Changing a minibinder against ribosomal silencing factor RsfS

Target, RsfS from Planctomycetota: MAKRVPRSARSPAAKPARAPRVTKIIPDSTRPRPKPTRPTDKARAFAVACAKLLAQNHCEDITALDLVGVSPICDYFVIATGTSDRQLRAVADHLTDLGKASGDKPFGVAGYDEGAWIIVDYVDVVIHLFDADKRAYYDLDSLWGDRPKVDWA

Starting binder, 67 residues: MSEEQVERLERIIRRALEKGNPRARSLEPLVEDEAKRRRILEGLSRIDPGLVDEFIDRVERRRRERQ

Computed backbone of the complex, before any changes:
Amino acid sequence: MAKRVPRSARSPAAKPARAPRVTKIIPDSTRPRPKPTRPTDKARAFAVACAKLLAQNHCEDITALDLVGVSPICDYFVIATGTSDRQLRAVADHLTDLGKASGDKPFGVAGYDEGAWIIVDYVDVVIHLFDADKRAYYDLDSLWGDRPKVDWA
Amino acid sequence: MSEEQVERLERIIRRALEKGNPRARSLEPLVEDEAKRRRILEGLSRIDPGLVDEFIDRVERRRRERQ
């Protein structure tokens, strides 16, 4: 018989590190649409700070793209690869703390529990954290491959 | 993830491209490559059931804010 051991990721001592409020996105037309919380030059600085934070935490293939005026999704796109679900969740927490230092919090954080594709969404800056397999599979890089890169280093 | 969502995303991007909106160009592969479009939407849906509609709504609404 094929062995299926459903090892729950939950243990009593390992409650979710974050409150579900940020993972409970209520997207619909009945709510005011999110607006940028900062001027574009400050959004760029925040994207740079995010990229540096990811590098300090040993994420790989960190790309920051300038999408101002050329994408309906966000003004700055940051994408990085991590080596474990724990690393990805840890850097997502750090990214949330980084925004908090300037009085911001994400509009939403998705994919945190699985830790294979985490989206930290600040509306004007959106950060995508992938494991290597998921980054290759979804290939978001090709959507914006011809966009100007932000020099964050 | 529903067929209506897949078709709606394609339709919204295609209409923006036809109007010559440069802000839609980066999403052109989602019109030309149905498999990639489905793959991305499927992944978003697996992460959180509400993300597909949020992605589509953002594409639709943020375009108008840019004039």

The binder meets the target with its second, third and fourth helices. The site includes a loop from target G69 to D75, a strand surface bearing target A110, W117 and D121, and a largely helical stretch from target Y137 to W144. All structures and outcomes here are computed predictions, and none comes from an assay. Each step is compared with the baseline, the best design so far, which stays in place unless a variant beats it. Residues belong to the binder unless marked as the target's.

Step 1, I47F+E65I, is predicted to be strongly deleterious. In the baseline, I47 in helix 3 rests against target A110 and W117, and E65 in helix 4 forms a salt bridge with target R33. The variant cannot be placed reliably. A phenyl ring may crowd the strand surface, and isoleucine cannot pair with arginine, but their effects are not separable.

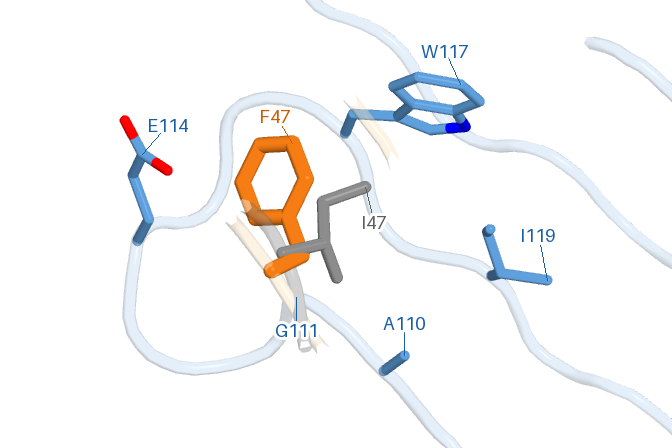
I47F overlaid on the baseline pose near target A110, W117 and I119, with the old side chain gray, the new one orange and target residues blue. These views use one predicted model apiece and draw its polar contacts as dashes; a bond that most other predictions lack is treated as absent in the text.

Step 2, I40F+L44I, scores far below the baseline. These helix 3 positions make hydrophobic contacts, I40 with target L140 and L44 with target W117, and the variant has no dependable binding mode. Both replacements are still nonpolar, which suggests that size or branching matters at one or both.

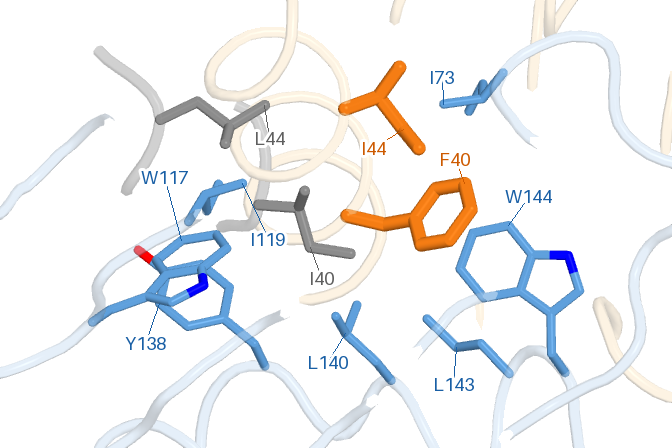
I40F+L44I with target W117, I119, Y138 and L140.

Step 3, K36R+E54S, is predicted to be deleterious. K36 in helix 3 makes a salt bridge with target D139 and hydrogen bonds to its backbone and to target S142. The arginine keeps the charge but here only grazes target S142 and L143. Position 54 in helix 4 brushes target F107 before and after. The lost polar contacts may explain the drop, though the serine could also contribute.

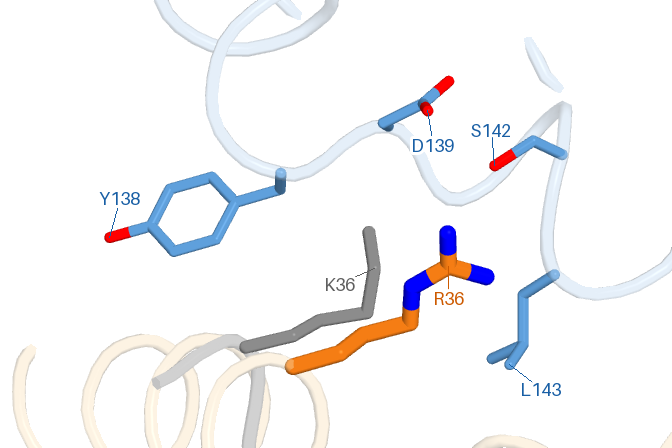
K36R with target D139, S142 and L143.

In step 4, G43F alone falls far below the baseline and leaves the pose uncertain. G43 in helix 3 lies just within reach of target W117 and Y138. Having no side chain, glycine probably lets the helix approach these rings, where phenylalanine would find too little room.

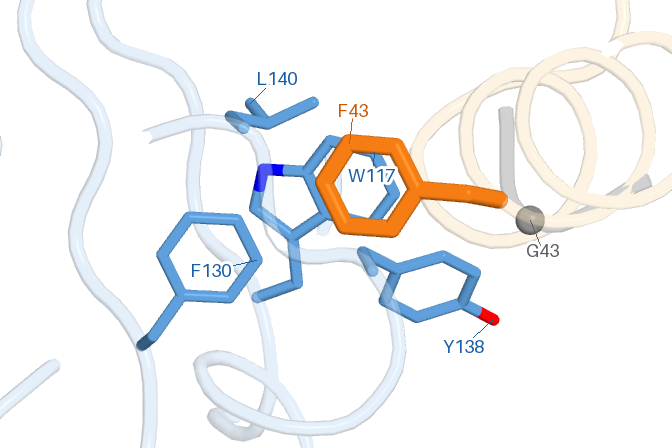
G43F overlaid on the baseline pose near target W117, F130 and Y138.

Step 5, S26G+E34P, scores below the baseline. S26 in helix 2 lies against target W144 and hydrogen bonds to it, while glycine keeps only a backbone hydrogen bond. Position 34 in helix 3 has no lasting target contact in either form. Lost contact with the tryptophan could be the cost, as could a changed backbone preference at either position.

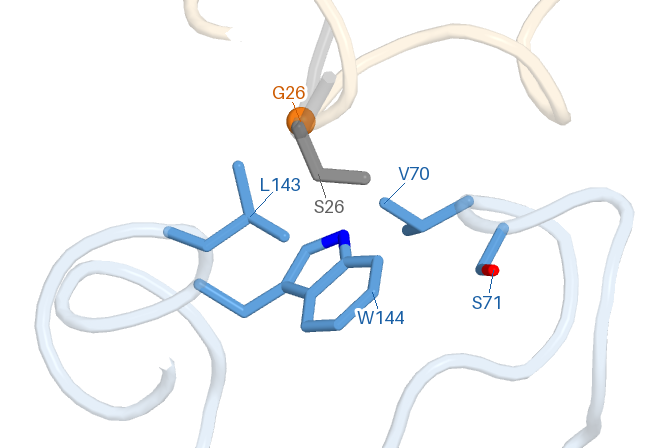
S26G with target V70, S71 and W144.

For step 6, L27Y+E65W, the prediction is deleterious. L27 in helix 2 touches target P72, and tyrosine extends this to target I73, but neighboring S26 loses its hold on target W144. W65 only skims target R33, giving up the salt bridge. The larger side chains appear to displace more useful contacts than they add.

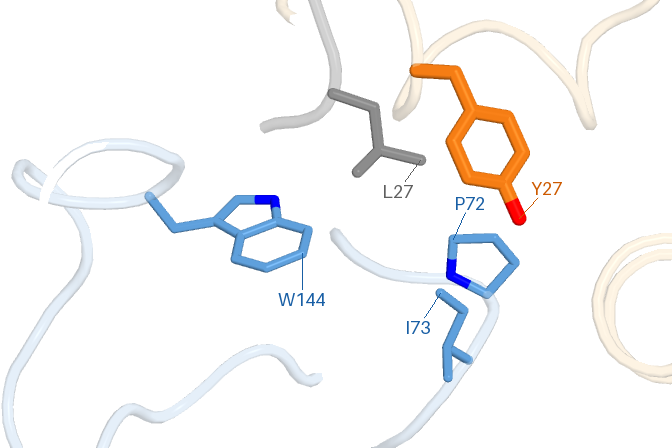
L27Y with target P72, I73 and W144.

Step 7, I40L+R66A, scores above the baseline and replaces it. I40 sat against target L140, whereas leucine touches target L140 and W117 only lightly. Position 66, at the end of helix 4, makes no consistent contact either way. S26 gains hydrogen bonds to target V70 and S71, and K36 loses its bond to the target D139 backbone. The binder may settle better against the loop, but neither change can be credited alone.

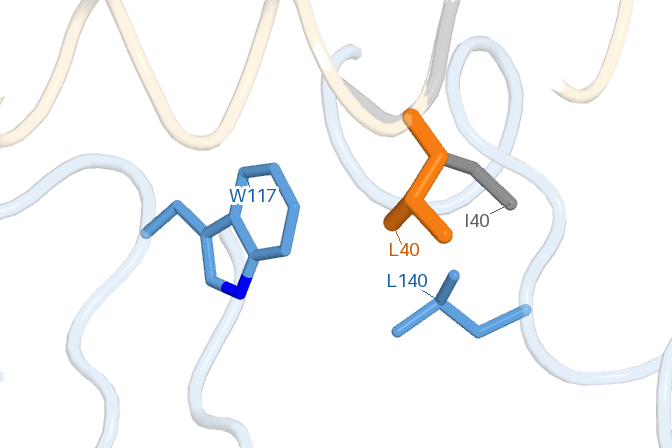
I40L with target W117 and L140, the old binder overlaid on the new pose.

Step 8, R23G+E34P, is predicted to be strongly deleterious, with no trustworthy placement. R23 in helix 2 lies along target S71, a contact that glycine has no side chain to make. E34 is away from the target. Both variants carrying P34 score lower, so the proline may share the blame.

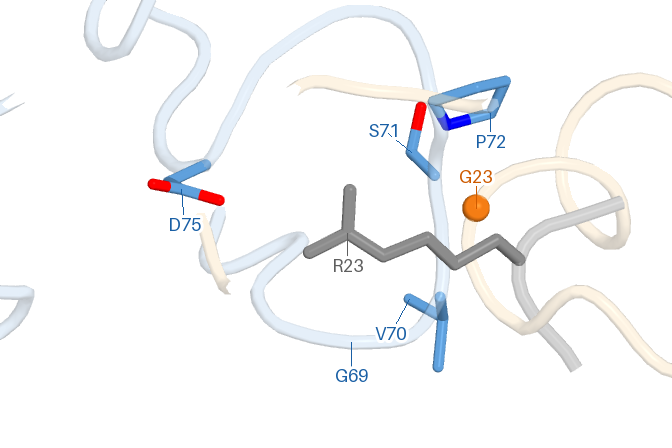
R23G overlaid on the baseline pose near target G69, V70, S71 and P72.

Step 9, E7D+K36Q, lands far below the baseline, and its binding mode is unresolved. E7 in helix 1 has no regular target contact, while K36 engages target D139, S142 and L143. Glutamine can hydrogen bond but cannot form the salt bridge, making the lost charge the likelier cause, though aspartate also favors helices less than glutamate.

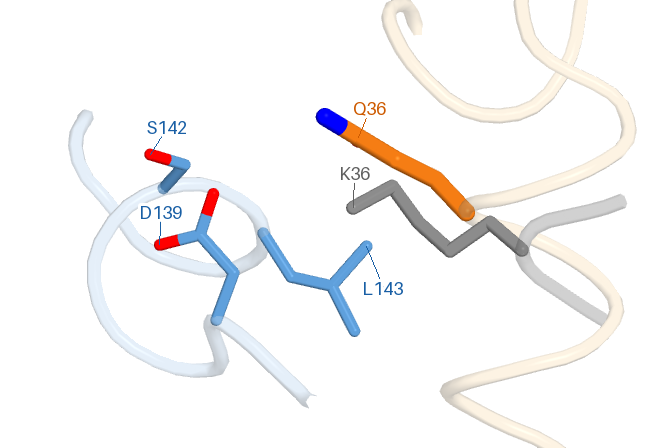
K36Q with target D139, S142 and L143.

In step 10, R39V is predicted to be strongly deleterious by itself. R39 in helix 3 stretches along target Y137 and Y138, and with valine no reliable complex emerges. Arginine's long chain and flat, charged tip suit aromatic rings, and a short, branched side chain probably cannot substitute.

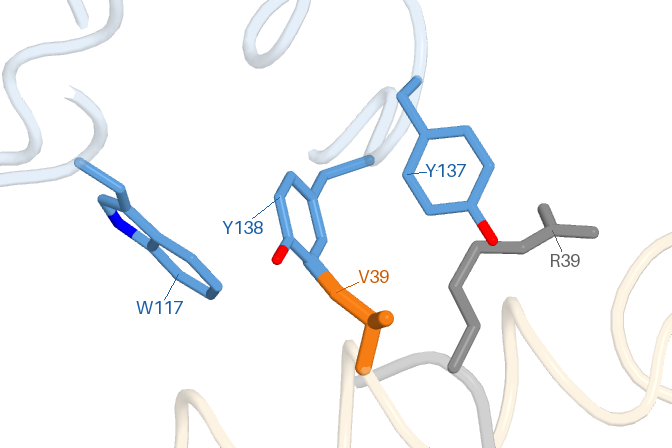
R39V with target W117, Y137 and Y138.

Step 11, R63I, is predicted to be beneficial and is carried forward. R63 in helix 4 only brushes target P72, while isoleucine settles against it. A compact hydrocarbon side chain plausibly suits the nonpolar proline ring better. The gain comes even though R58 loses contact with target I73.

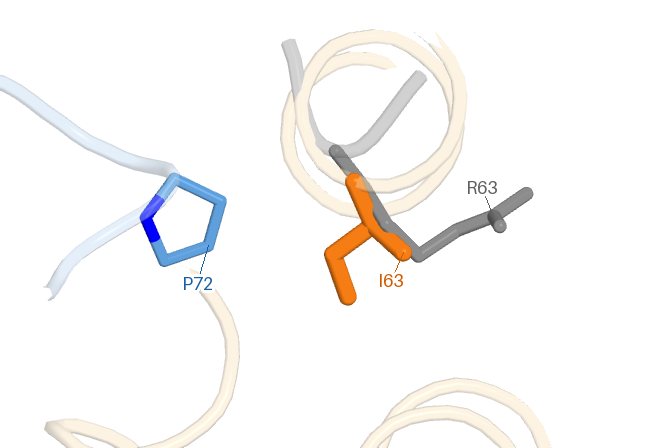
R63I with target P72.

Step 12, L44S+I63M, scores far below the baseline and yields no dependable pose. L44 covers target W117, and I63 covers target P72. Serine is small and polar, so it likely leaves the tryptophan poorly covered. Methionine is still hydrophobic but more flexible, and its share of the loss is unknown.

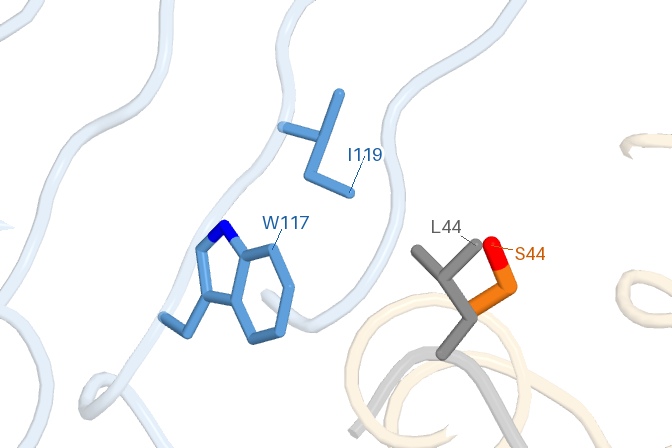
L44S overlaid on the baseline pose near target W117 and I119.

Step 13, L9F+E54G, comes out deleterious in the prediction. Neither position 9 in helix 1 nor position 54 holds a target contact before or after. Elsewhere, R58 moves close to the like-charged target R33, L27 leaves target I73, and R62 loses its hydrogen bond to the target P72 backbone. The effect seems indirect, perhaps through a looser helix 4 or altered packing within the binder.

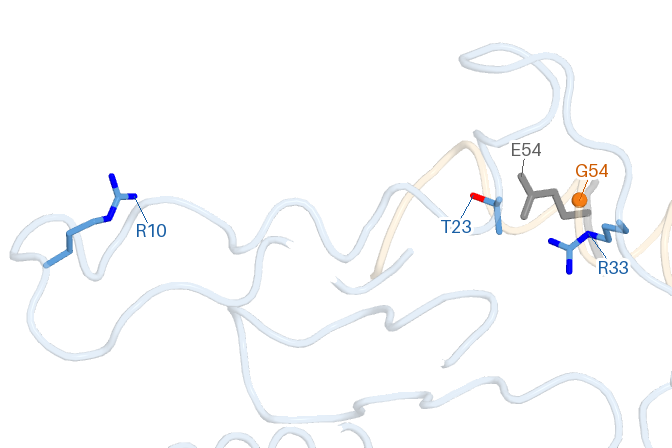
E54G with target R10, T23 and R33.

Step 14, A16G+K36R, scores above the baseline and becomes the new one. Position 16 in helix 1 stays off the target. R36 keeps lysine's salt bridge with target D139 and hydrogen bond to target S142, and adds a bond to the target D139 backbone and contact with target L143. R23 spreads onto target V70 and P72, and R58 regains target I73, although S26 gives up the two bonds gained in step 7. The same K36R made only weak contacts in step 3, so its value appears to depend on the surrounding sequence, and A16G may contribute.

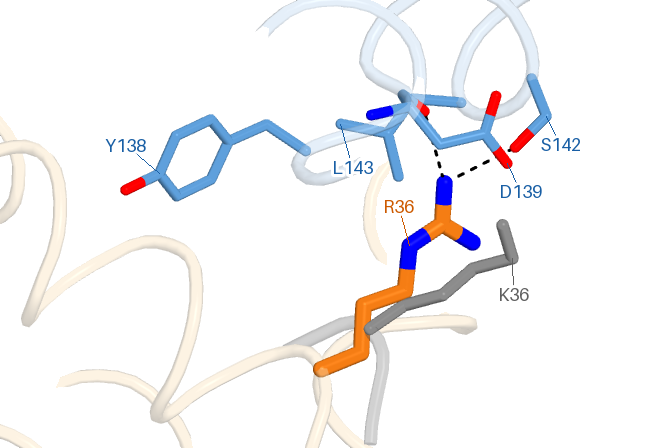
K36R with target Y138, D139, S142 and L143.

Step 15, S26D+R39M, is predicted to be strongly deleterious, and the variant has no clear position on the target. Baseline S26 hydrogen bonds to target W144 and the target V70 backbone, a setting that may not accept a charged aspartate. R39 lies along target Y137 and Y138 and bonds to the target Y137 backbone. Methionine offers length but cannot donate that side-chain hydrogen bond.

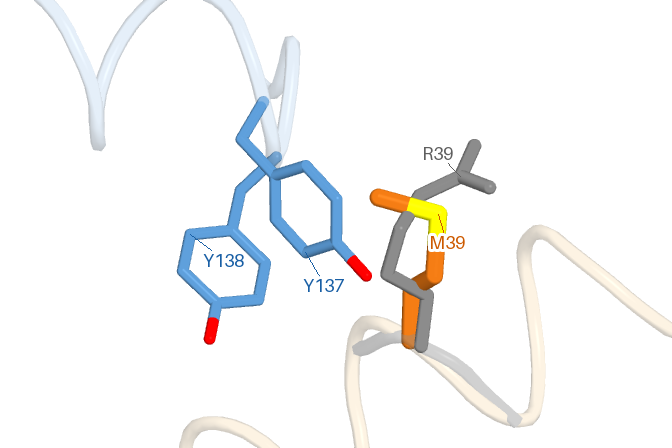
R39M overlaid on the baseline pose near target Y137 and Y138.

With R23Y+E54I, step 16 falls far below the baseline. Tyrosine keeps arginine's contacts with target V70, S71 and P72 and adds target G69, while position 54 trades target F107 for target I25. The binder shifts, breaking the salt bridge from R36 to target D139 and the contact of R62 with target I73. The local additions apparently do not repay those losses.

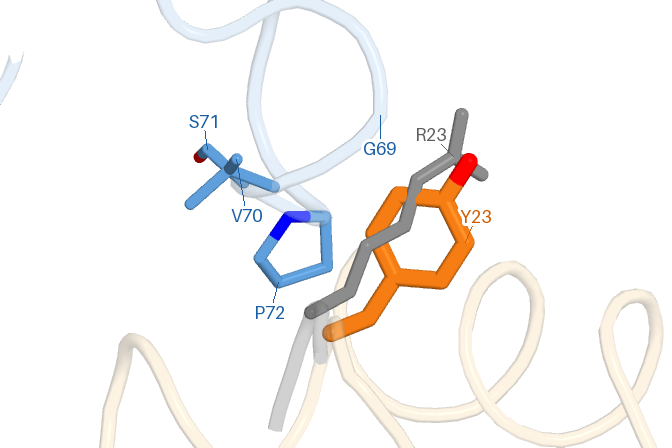
R23Y with target G69, V70, S71 and P72.

Step 17, D53A+R58H, also scores far below the baseline. In helix 4, D53 loses a faint contact with target R31. R58 lay against target I73 and formed a salt bridge with target D121. Histidine keeps target I73 and hydrogen bonds to target R33 and the target P72 backbone, but the bridge is gone and the binder shifts. Being shorter and mostly uncharged, histidine is probably a poor partner for that aspartate.

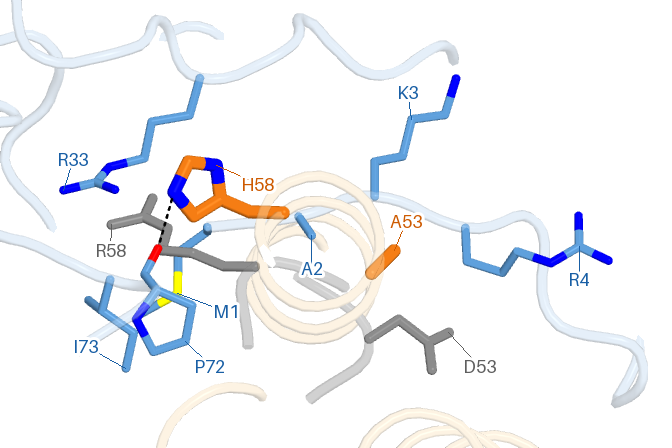
D53A+R58H with target R33, P72 and I73.

The best design carries A16G+K36R+I40L+R63I+R66A. It scores far above the start, and its interface is predicted with confidence.

Final binder: MSEEQVERLERIIRRGLEKGNPRARSLEPLVEDEARRRRLLEGLSRIDPGLVDEFIDRVERRIREAQ

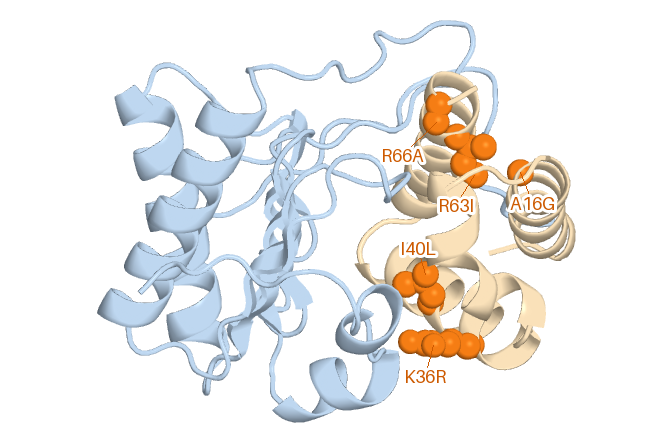
The final complex, with the target pale blue, the binder pale orange and side chains that differ from the start as orange spheres.

The predictions favor a binder that covers two nonpolar patches. Target P72 and I73 take L27, F55, V59 and I63, with isoleucine preferred to arginine at 63. Target W117 and A110 take aliphatic L44, I47 and L51, with glycine at 43 and leucine at 40 nearby. P29 and L30 add cover for target L143.

Around these patches, the predictions favor a positive side chain at 36 for target D139, and arginines at 39 for target Y137 and Y138, at 58 for target D121, and at 23 and 62 for the loop around target P72. Small, neutral S26 supplies a hydrogen bond to target W144, and acidic D57 and E65 offer partners for target R31 and R33.

The clearest changes to avoid are phenylalanine at 43 and valine at 39, each tested alone. Paired changes also argue, less directly, against added aromatic bulk at 23, 27, 40 or 47, a polar residue at 44, proline at 34, and giving up the charge at 36, 58 or 65.